Interviewer: How does a nanobody grip a site where greasy side chains lie among charged ones, beside a strand with backbone hydrogen bonds on offer? That is the problem on this UBP-type domain-containing protein.

The target sequence is: MKSCSHLETITEPKPNTKGCEECLKMGDSWVHLRLCEECGHVGCCDDSKNKHATKHFHHTKHPIMRSLEPGETWGWCYVDEVMLDFS

The starting nanobody is: QVQLVESGGALVQPGGSLRLSCAASGFTSSFIRARWYRQAPGKEREWVAGILVRTGSTSYEDSVEGRFTISRDDARNTVYLQMNSLKPEDTAVYYCTKLGVNYDDNIIRYYWGQGTQVTVSS

This is the structural model for those sequences.
């Protein structure tokens, strides 16, 4: 199994917003939410029109996000391209 | 299996000091952060202090900032909470927690100790 080399960037931040930060400002919608584990940015997932979580990675290079959906414990490292589990 | 054991809790007079220790054993992966929480009788558990292992960055709850200091000793795999200028409102059971990782499975795990009692009273 491929190791993630960025696990030490996790800070367990408080989510900055209760929805996709960018979508809220522009009045648009999202499918699911993702939390940036370095800074607390909340962005919409890649099934969403705007894909703000992935855009956030491209702008900041913050490597790790986790799902904010109820009952989901998975995360993703964009840099290492591996799944994580926040159990 | 990882075990966290807190120690150093005692009865102390107001204005006094205590140093709590949190030792970990059986740990085969890196801790990425440690925190102290406390719970007074009849109250909810509250966060007190935290430290990020990689950067050494520390953070504190407002009511303890300037009085409490979190630190670590990597050689002993131990985290400390130095508590100065203690007040009766600091009376609580103090819990150490660590966020650990296992690079073999990329699972982020939460560990808790059993707690140590701190009593601040005349």
């Amino acid at each position: 199994m491929k190791s993630c080399s960025h696990l030490e960037t996790i800070t367990e931040p408080k989510p900055n917003t209760k929805g996709c930060e960018e979508c809220l400002k522009m009045g648009d919608s999202w499918v699911h939410l993702r939390l940036c584990e370095e800074c607390g940015h909340v962005g919409c997932c890649d099934d969403s029109k705007n894909k703000h979580a992935t855009k956030h990675f491209h702008h900041t290079k913050h490597p790790i996000m986790r799902s904010l959906e109820p009952g989901e414990t998975w995360g993703w490292c964009y840099v290492d391209e591996v799944m994580l589990d926040f159990s | 299996q990882v075990q966290l054991v807190e120690s150093g809790g005692a009865l102390v007079q107001p204005g006094g000091s205590l140093r709590l220790s949190c030792a970990a054993s059986g740990f085969t992966s890196s801790f990425i952060r440690a925190r102290w929480y406390r719970q007074a009788p009849g109250k909810e558990r509250e966060w007190v202090a935290g430290i990020l292992v990689r950067t050494g960055s520390t953070s504190y709850e407002d009511s303890v900032e300037g009085r409490f200091t979190i630190s670590r000793d990597d050689a002993r795999n131990t985290v400390y909470l130095q508590m100065n200028s203690l007040k009766p409102e600091d009376t609580a059971v103090y819990y150490c927690t660590k966020l650990g990782v296992n690079y073999d499975d990329n699972i982020i795990r939460y560990y808790w100790g059993q707690g140590t009692q701190v009593t601040v009273s005349s």

Designer: Every structure and outcome here comes from prediction, not measurement. Numbering runs sequentially along each chain, without an antibody scheme. Initially, the binder's CDR3 loop pairs with the backbone of target Asp85 and Ser87, while CDR1 and CDR2 meet the stretch from target Glu8 to Glu12.

Interviewer: What happens with p.Arg33Ala + p.Leu52Ala + p.Val101Ile in the binder?

Designer: Computed binding goes up, making this the current lead. In CDR1, position 33 gives up its salt bridge to target Glu12. Ala52 in CDR2 and Ile101 in CDR3 still touch target Thr11 and Leu7, respectively. Binder Arg54 gains a hydrogen bond to target Glu8's backbone, contact with Thr9 and a salt bridge to Glu38. Trimming bulk may let CDR2 settle, but no single substitution can take credit.

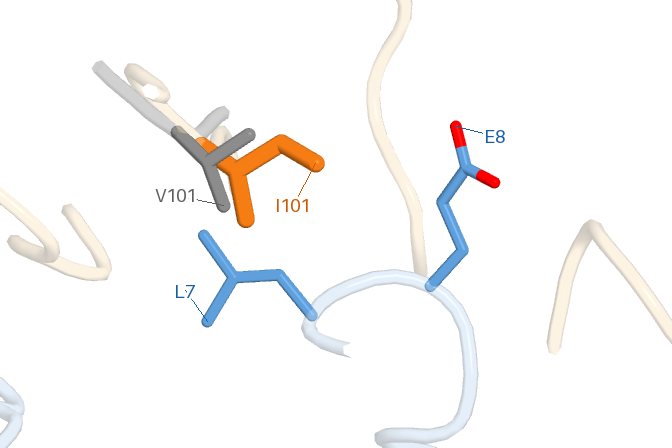
Binder p.Val101Ile beside target Leu7 and Glu8, with the old side chain gray, the new orange and target residues blue. Throughout, dashed lines are the polar contacts of just the one model drawn; some don't hold up in repeat predictions, and the text doesn't count them.

Interviewer: And p.Ala52Asp on that lead?

Designer: It ranks far worse. Alanine rests against target Thr11, whereas the variant cannot be placed reliably. Burying a charge there is probably costly.

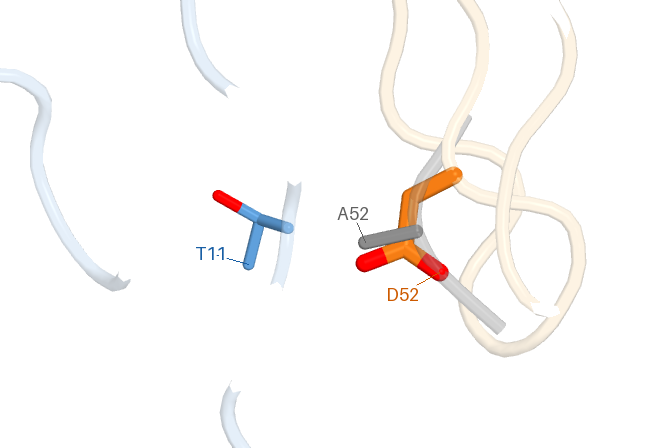
Binder p.Ala52Asp beside target Thr11.

Interviewer: What about p.Asn106Ile in CDR3?

Designer: It underperforms in silico. Isoleucine keeps the contacts with target Ser3 and Leu84 and the backbone pairing with Asp85. However, it lacks the amide that hydrogen-bonds to the backbone of target Lys2 and Cys4, which likely explains the drop.

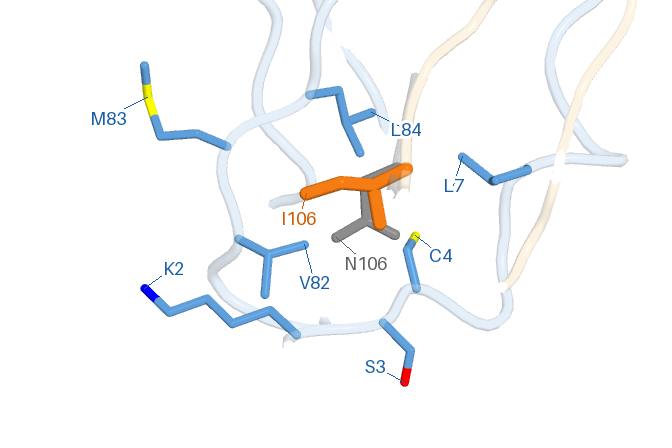
Binder p.Asn106Ile near target Lys2, Ser3, Cys4 and Leu84.

Interviewer: How does p.Arg54Tyr fare in CDR2?

Designer: Computed binding goes down sharply, and no dependable arrangement emerges. Arginine links target Glu8's backbone and Glu38; a neutral ring cannot supply that salt bridge and may fit poorly.

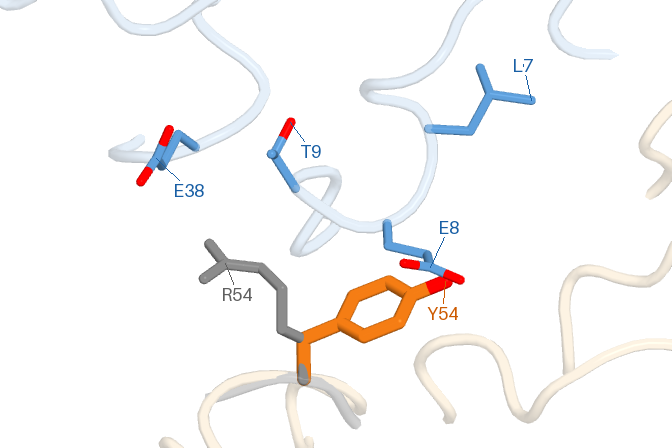
Binder p.Arg54Tyr, overlaid on the earlier pose, near target Glu8, Thr9 and Glu38.

Interviewer: And p.Tyr110Trp in CDR3?

Designer: That ranks worse. Tyrosine hydrogen-bonds to target Glu12 and Arg66 and lies against Phe86 and Ser87. Tryptophan only grazes Glu12, and binder Arg35 loses its salt bridge there. The larger ring, lacking a hydroxyl, seems ill suited to this polar network.

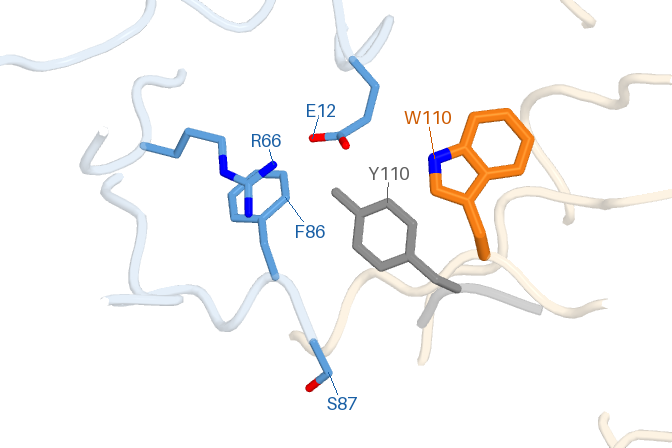
Binder p.Tyr110Trp among target Glu12, Arg66, Phe86 and Ser87.

Interviewer: What does p.Arg35Lys do in CDR1?

Designer: It outperforms the current lead in silico and replaces it. Lysine retains the packing and salt bridge with target Glu12 but drops a hydrogen bond to its backbone. With nothing visibly gained, the contacts don't explain the improvement.

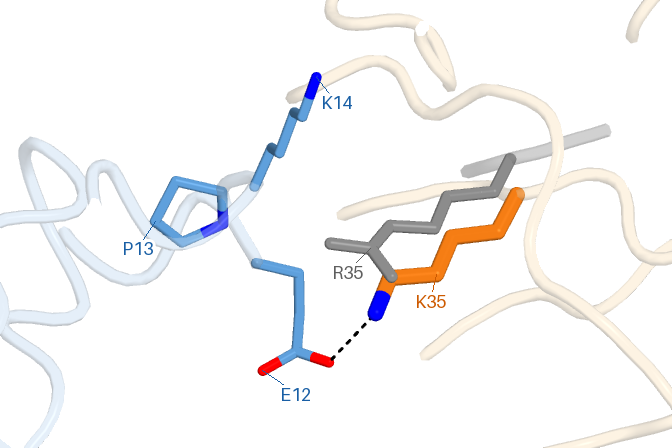
Binder p.Arg35Lys beside target Glu12, Pro13 and Lys14.

Interviewer: How does a round with p.Ile108Asn in CDR3 go?

Designer: It ranks much worse. Backbone pairing with target Asp85 and Ser87 survives, as does contact with Phe86, but contact with Ile10 goes. Binder Tyr60 and Tyr103 also lose hydrogen bonds. A polar amide probably sheds water here without adequate compensation from its greasy neighbors.

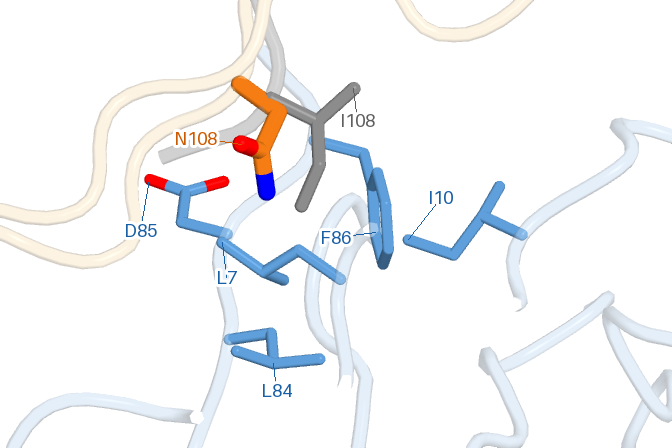
Binder p.Ile108Asn near target Ile10, Asp85 and Phe86.

Interviewer: And p.Ile32Val in CDR1?

Designer: Computed binding goes down steeply. Isoleucine sits against target Ile10; with valine, the whole placement becomes uncertain. One carbon of reach may matter, though that contact alone hardly explains so large an effect.

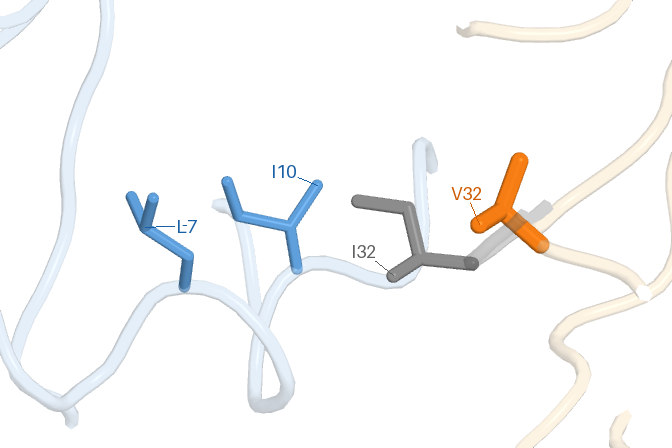
Binder p.Ile32Val, overlaid on the earlier pose, near target Leu7 and Ile10.

Interviewer: What about the same exchange elsewhere, p.Ile108Val?

Designer: It ranks about level, so Ile108 stays. Like asparagine, valine keeps the backbone pairing and target Phe86 while losing Ile10. That suggests asparagine's trouble is polarity rather than the missing contact.

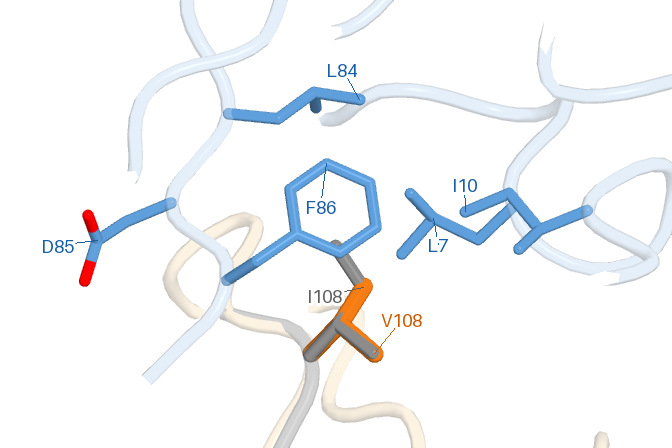
Binder p.Ile108Val near target Ile10, Asp85 and Phe86.

Interviewer: What comes of p.Ile107Glu + p.Ile108Leu + p.Tyr110Met?

Designer: This CDR3 combination underperforms badly in silico, and the binder shifts. Position 107 loses its faint target contact. Leu108 touches target Leu7, Ile10 and Phe86 but forfeits the backbone pairing, while Met110 lacks tyrosine's hydrogen bonds. Any of these could contribute.

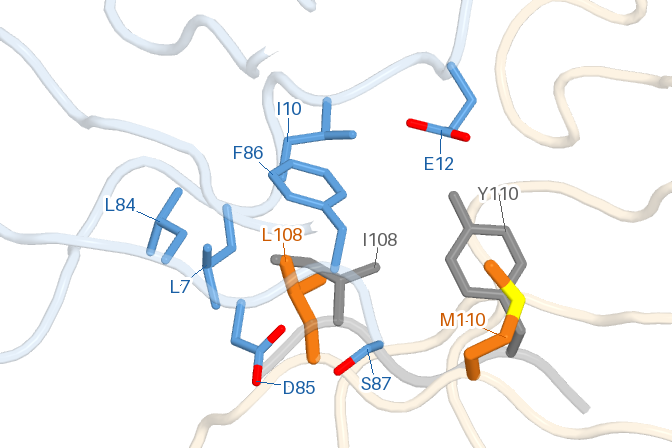
Binder p.Ile108Leu + p.Tyr110Met near target Ile10, Glu12, Phe86 and Ser87.

Interviewer: And p.Tyr110Leu alone?

Designer: It ranks far worse. Leucine merely brushes target Glu12 and Ser87, losing the hydrogen bonds to Glu12 and Arg66. Binder framework residues Tyr60 and Asp62 also release target Lys14. Hydrophobicity alone appears insufficient at 110.

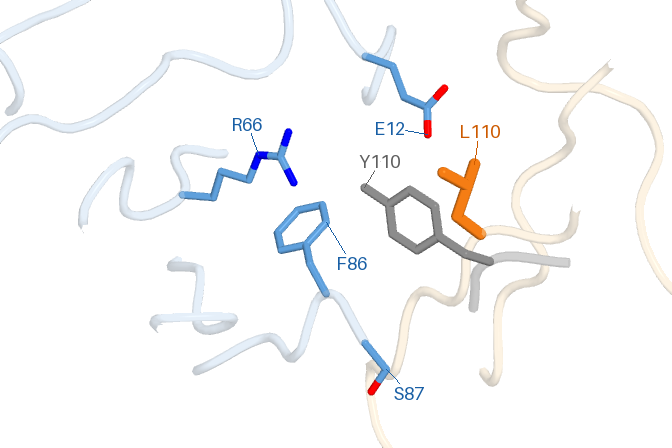
Binder p.Tyr110Leu among target Glu12, Arg66, Phe86 and Ser87.

Interviewer: How about p.Ala33Pro + p.Lys35Arg + p.Ile107Thr?

Designer: Computed binding goes down a long way. Ala33 and Lys35 both meet target Glu12 in the current lead, but the variant yields no trustworthy complex. Proline might distort CDR1, and arginine reverses an earlier gain, though this round cannot separate the three effects.

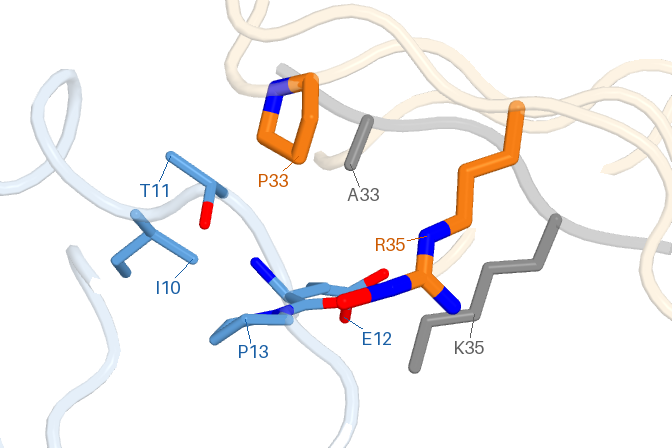
Binder p.Ala33Pro + p.Lys35Arg near target Ile10, Thr11, Glu12 and Pro13.

Interviewer: What does p.Leu99Asp do in CDR3?

Designer: It underperforms severely in silico, with no settled placement. Leucine lies against target Glu12, so aspartate would plausibly force two negative charges together.

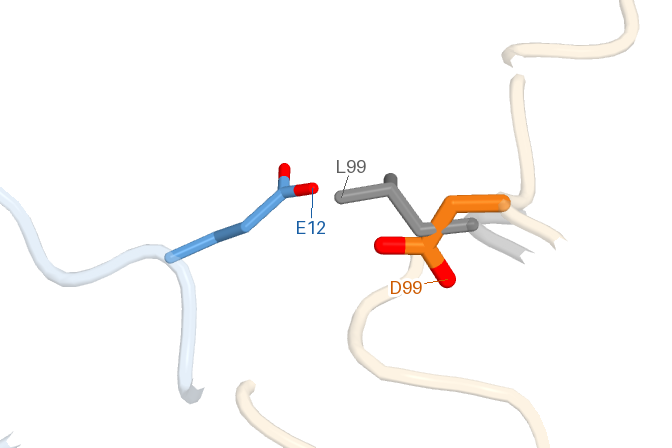
Binder p.Leu99Asp beside target Glu12.

Interviewer: And p.Ile107Thr by itself?

Designer: It ranks better and becomes the current lead. Both side chains only skim target Asp85 and Ser87, and binder Tyr103 loses a hydrogen bond to target Ser3, so contacts offer no explanation. Evidently a losing combination can conceal a favorable substitution.

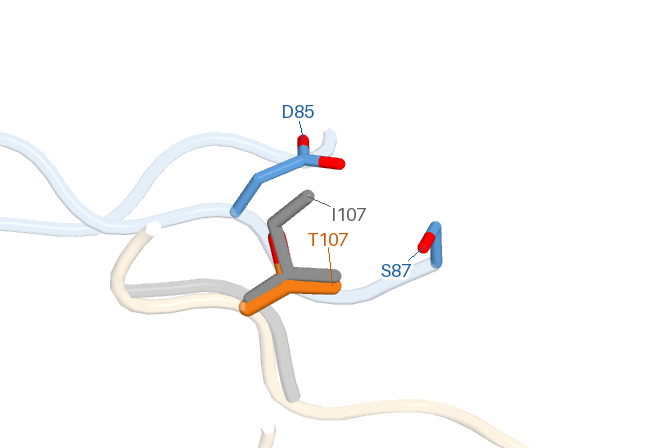
Binder p.Ile107Thr beside target Asp85 and Ser87.

Interviewer: From there, what about p.Arg54Tyr + p.Asn106Ser + p.Thr107Arg?

Designer: The trio ranks far worse and has no reliable docking position. It removes Arg54's salt bridge to target Glu38 and the Asn106 amide that reaches target Lys2 and Cys4. Tyr54, already damaging alone, may be enough to account for it.

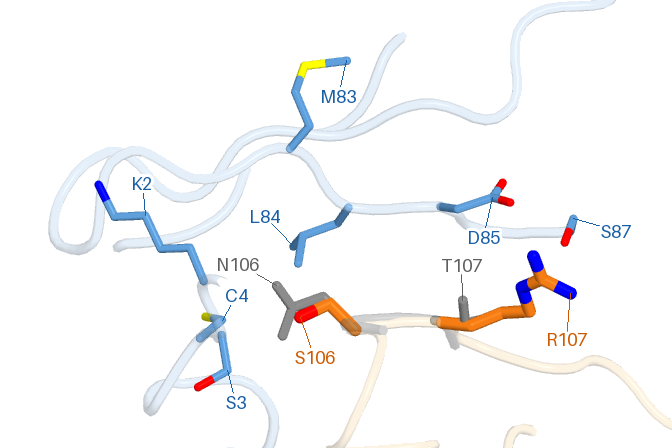
Binder p.Asn106Ser + p.Thr107Arg near target Lys2, Cys4, Asp85 and Ser87.

Interviewer: And p.Arg109Phe in CDR3?

Designer: Computed binding goes down. Either residue scarcely reaches target Ser87, although binder Ala33 loses contact with target Glu12. The local contacts leave the cause unclear.

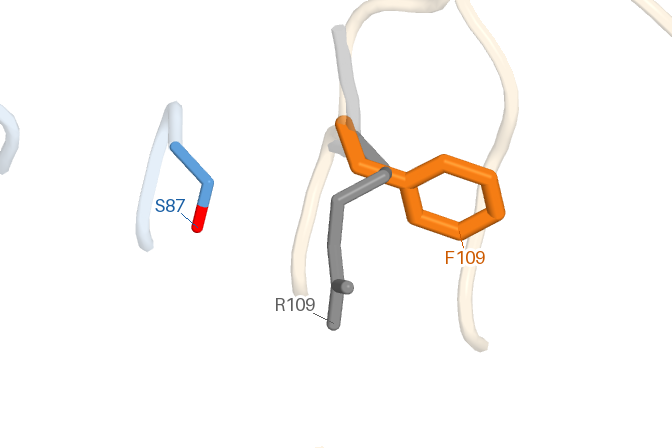
Binder p.Arg109Phe beside target Ser87.

Interviewer: What happens with p.Asp105Pro + p.Thr107Leu + p.Ile108Arg?

Designer: It underperforms heavily in silico, leaving the complex unresolved. Binder Asp105 and Thr107 have only glancing contacts, but Ile108 nestles against target Ile10 and Phe86. A long, charged side chain there is one suspect; proline's constraint on CDR3 is another.

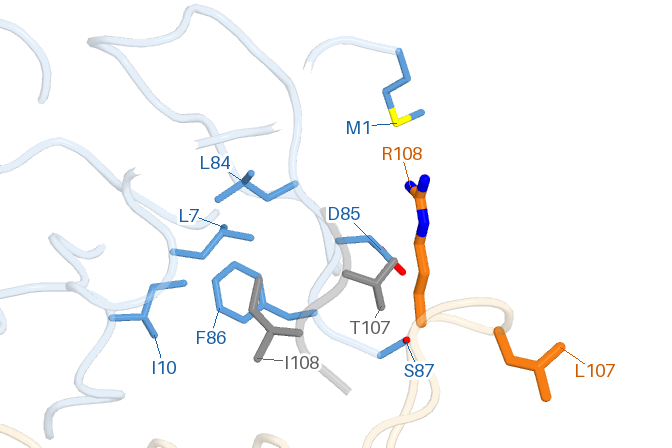
Binder p.Thr107Leu + p.Ile108Arg, overlaid on the earlier pose, near target Ile10, Asp85 and Phe86.

Interviewer: How does p.Tyr110Leu fare with Thr107 present?

Designer: Again it ranks far worse. Leucine now rests against target Glu12, but tyrosine's hydrogen bonds and its contacts with Phe86 and Ser87 are gone. Seeing this in two backgrounds strengthens the case for a ring bearing a hydroxyl.

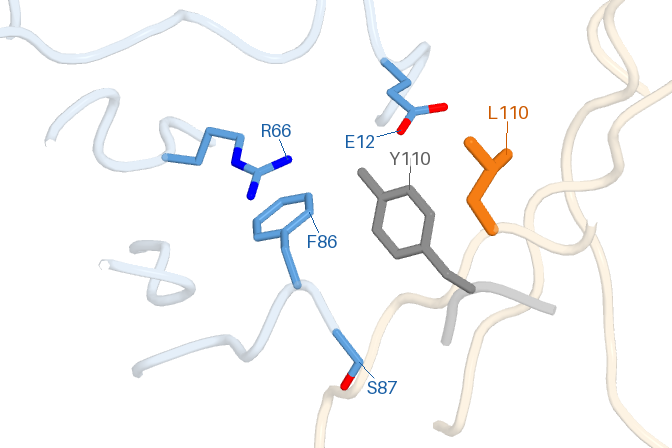
Binder p.Tyr110Leu near target Glu12, Arg66, Phe86 and Ser87.

Interviewer: And p.Ile108Tyr?

Designer: Computed binding goes down drastically, with no convincing fit. Tyrosine is probably too bulky for the space isoleucine occupies by target Ile10 and Phe86.

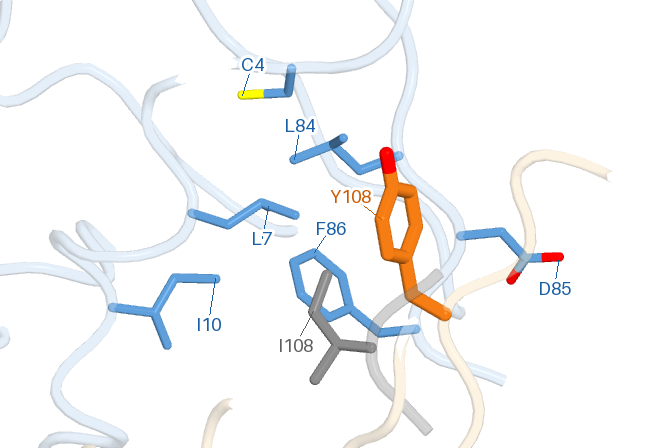
Binder p.Ile108Tyr near target Leu7, Ile10, Leu84 and Phe86.

Interviewer: Which design comes out best overall?

Designer: The one carrying p.Arg33Ala + p.Arg35Lys + p.Leu52Ala + p.Val101Ile + p.Ile107Thr. It ranks far better than the start, and its interface is predicted with confidence.

Its sequence is: QVQLVESGGALVQPGGSLRLSCAASGFTSSFIAAKWYRQAPGKEREWVAGIAVRTGSTSYEDSVEGRFTISRDDARNTVYLQMNSLKPEDTAVYYCTKLGINYDDNTIRYYWGQGTQVTVSS

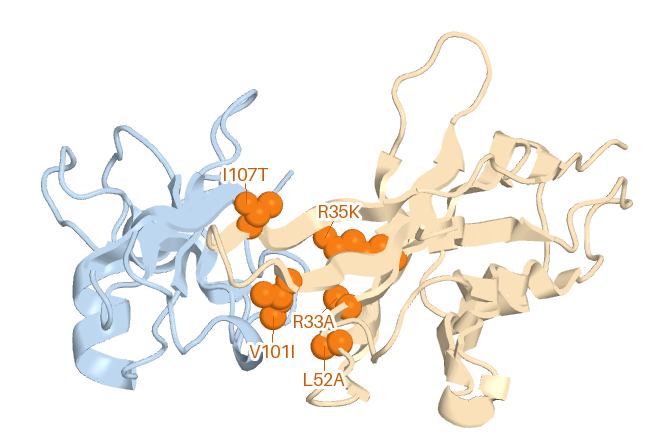
The final complex, target pale blue and binder pale orange, with side chains that differ from the start as orange spheres.

Interviewer: So what does this target want from a binder?

Designer: The predictions favor a CDR3 that pairs with the backbone of target Asp85 and Ser87, with compact, hydrophobic isoleucine or valine at binder position 108 against target Phe86. Specific polar groups flank it: Asn106 for the backbone of target Lys2 and Cys4, and Tyr110 for target Glu12 and Arg66.

They also favor positive charges facing the target's acids, with binder Lys35 at Glu12 and binder Arg54 at Glu38. Binder Ile32 covers target Ile10, binder Ile101 and Tyr103 cover target Leu7, and the framework holds target Lys14. Threonine is preferred to isoleucine at 107, while Ala33, Ala52 and Ile101 are supported only as a group.

The predictions argue against aspartate at binder positions 52 or 99, shortening Ile32, tyrosine at 54, polar or bulky residues at 108, phenylalanine at 109, and trading the hydrogen bonds of Asn106 or Tyr110 for hydrophobic surface.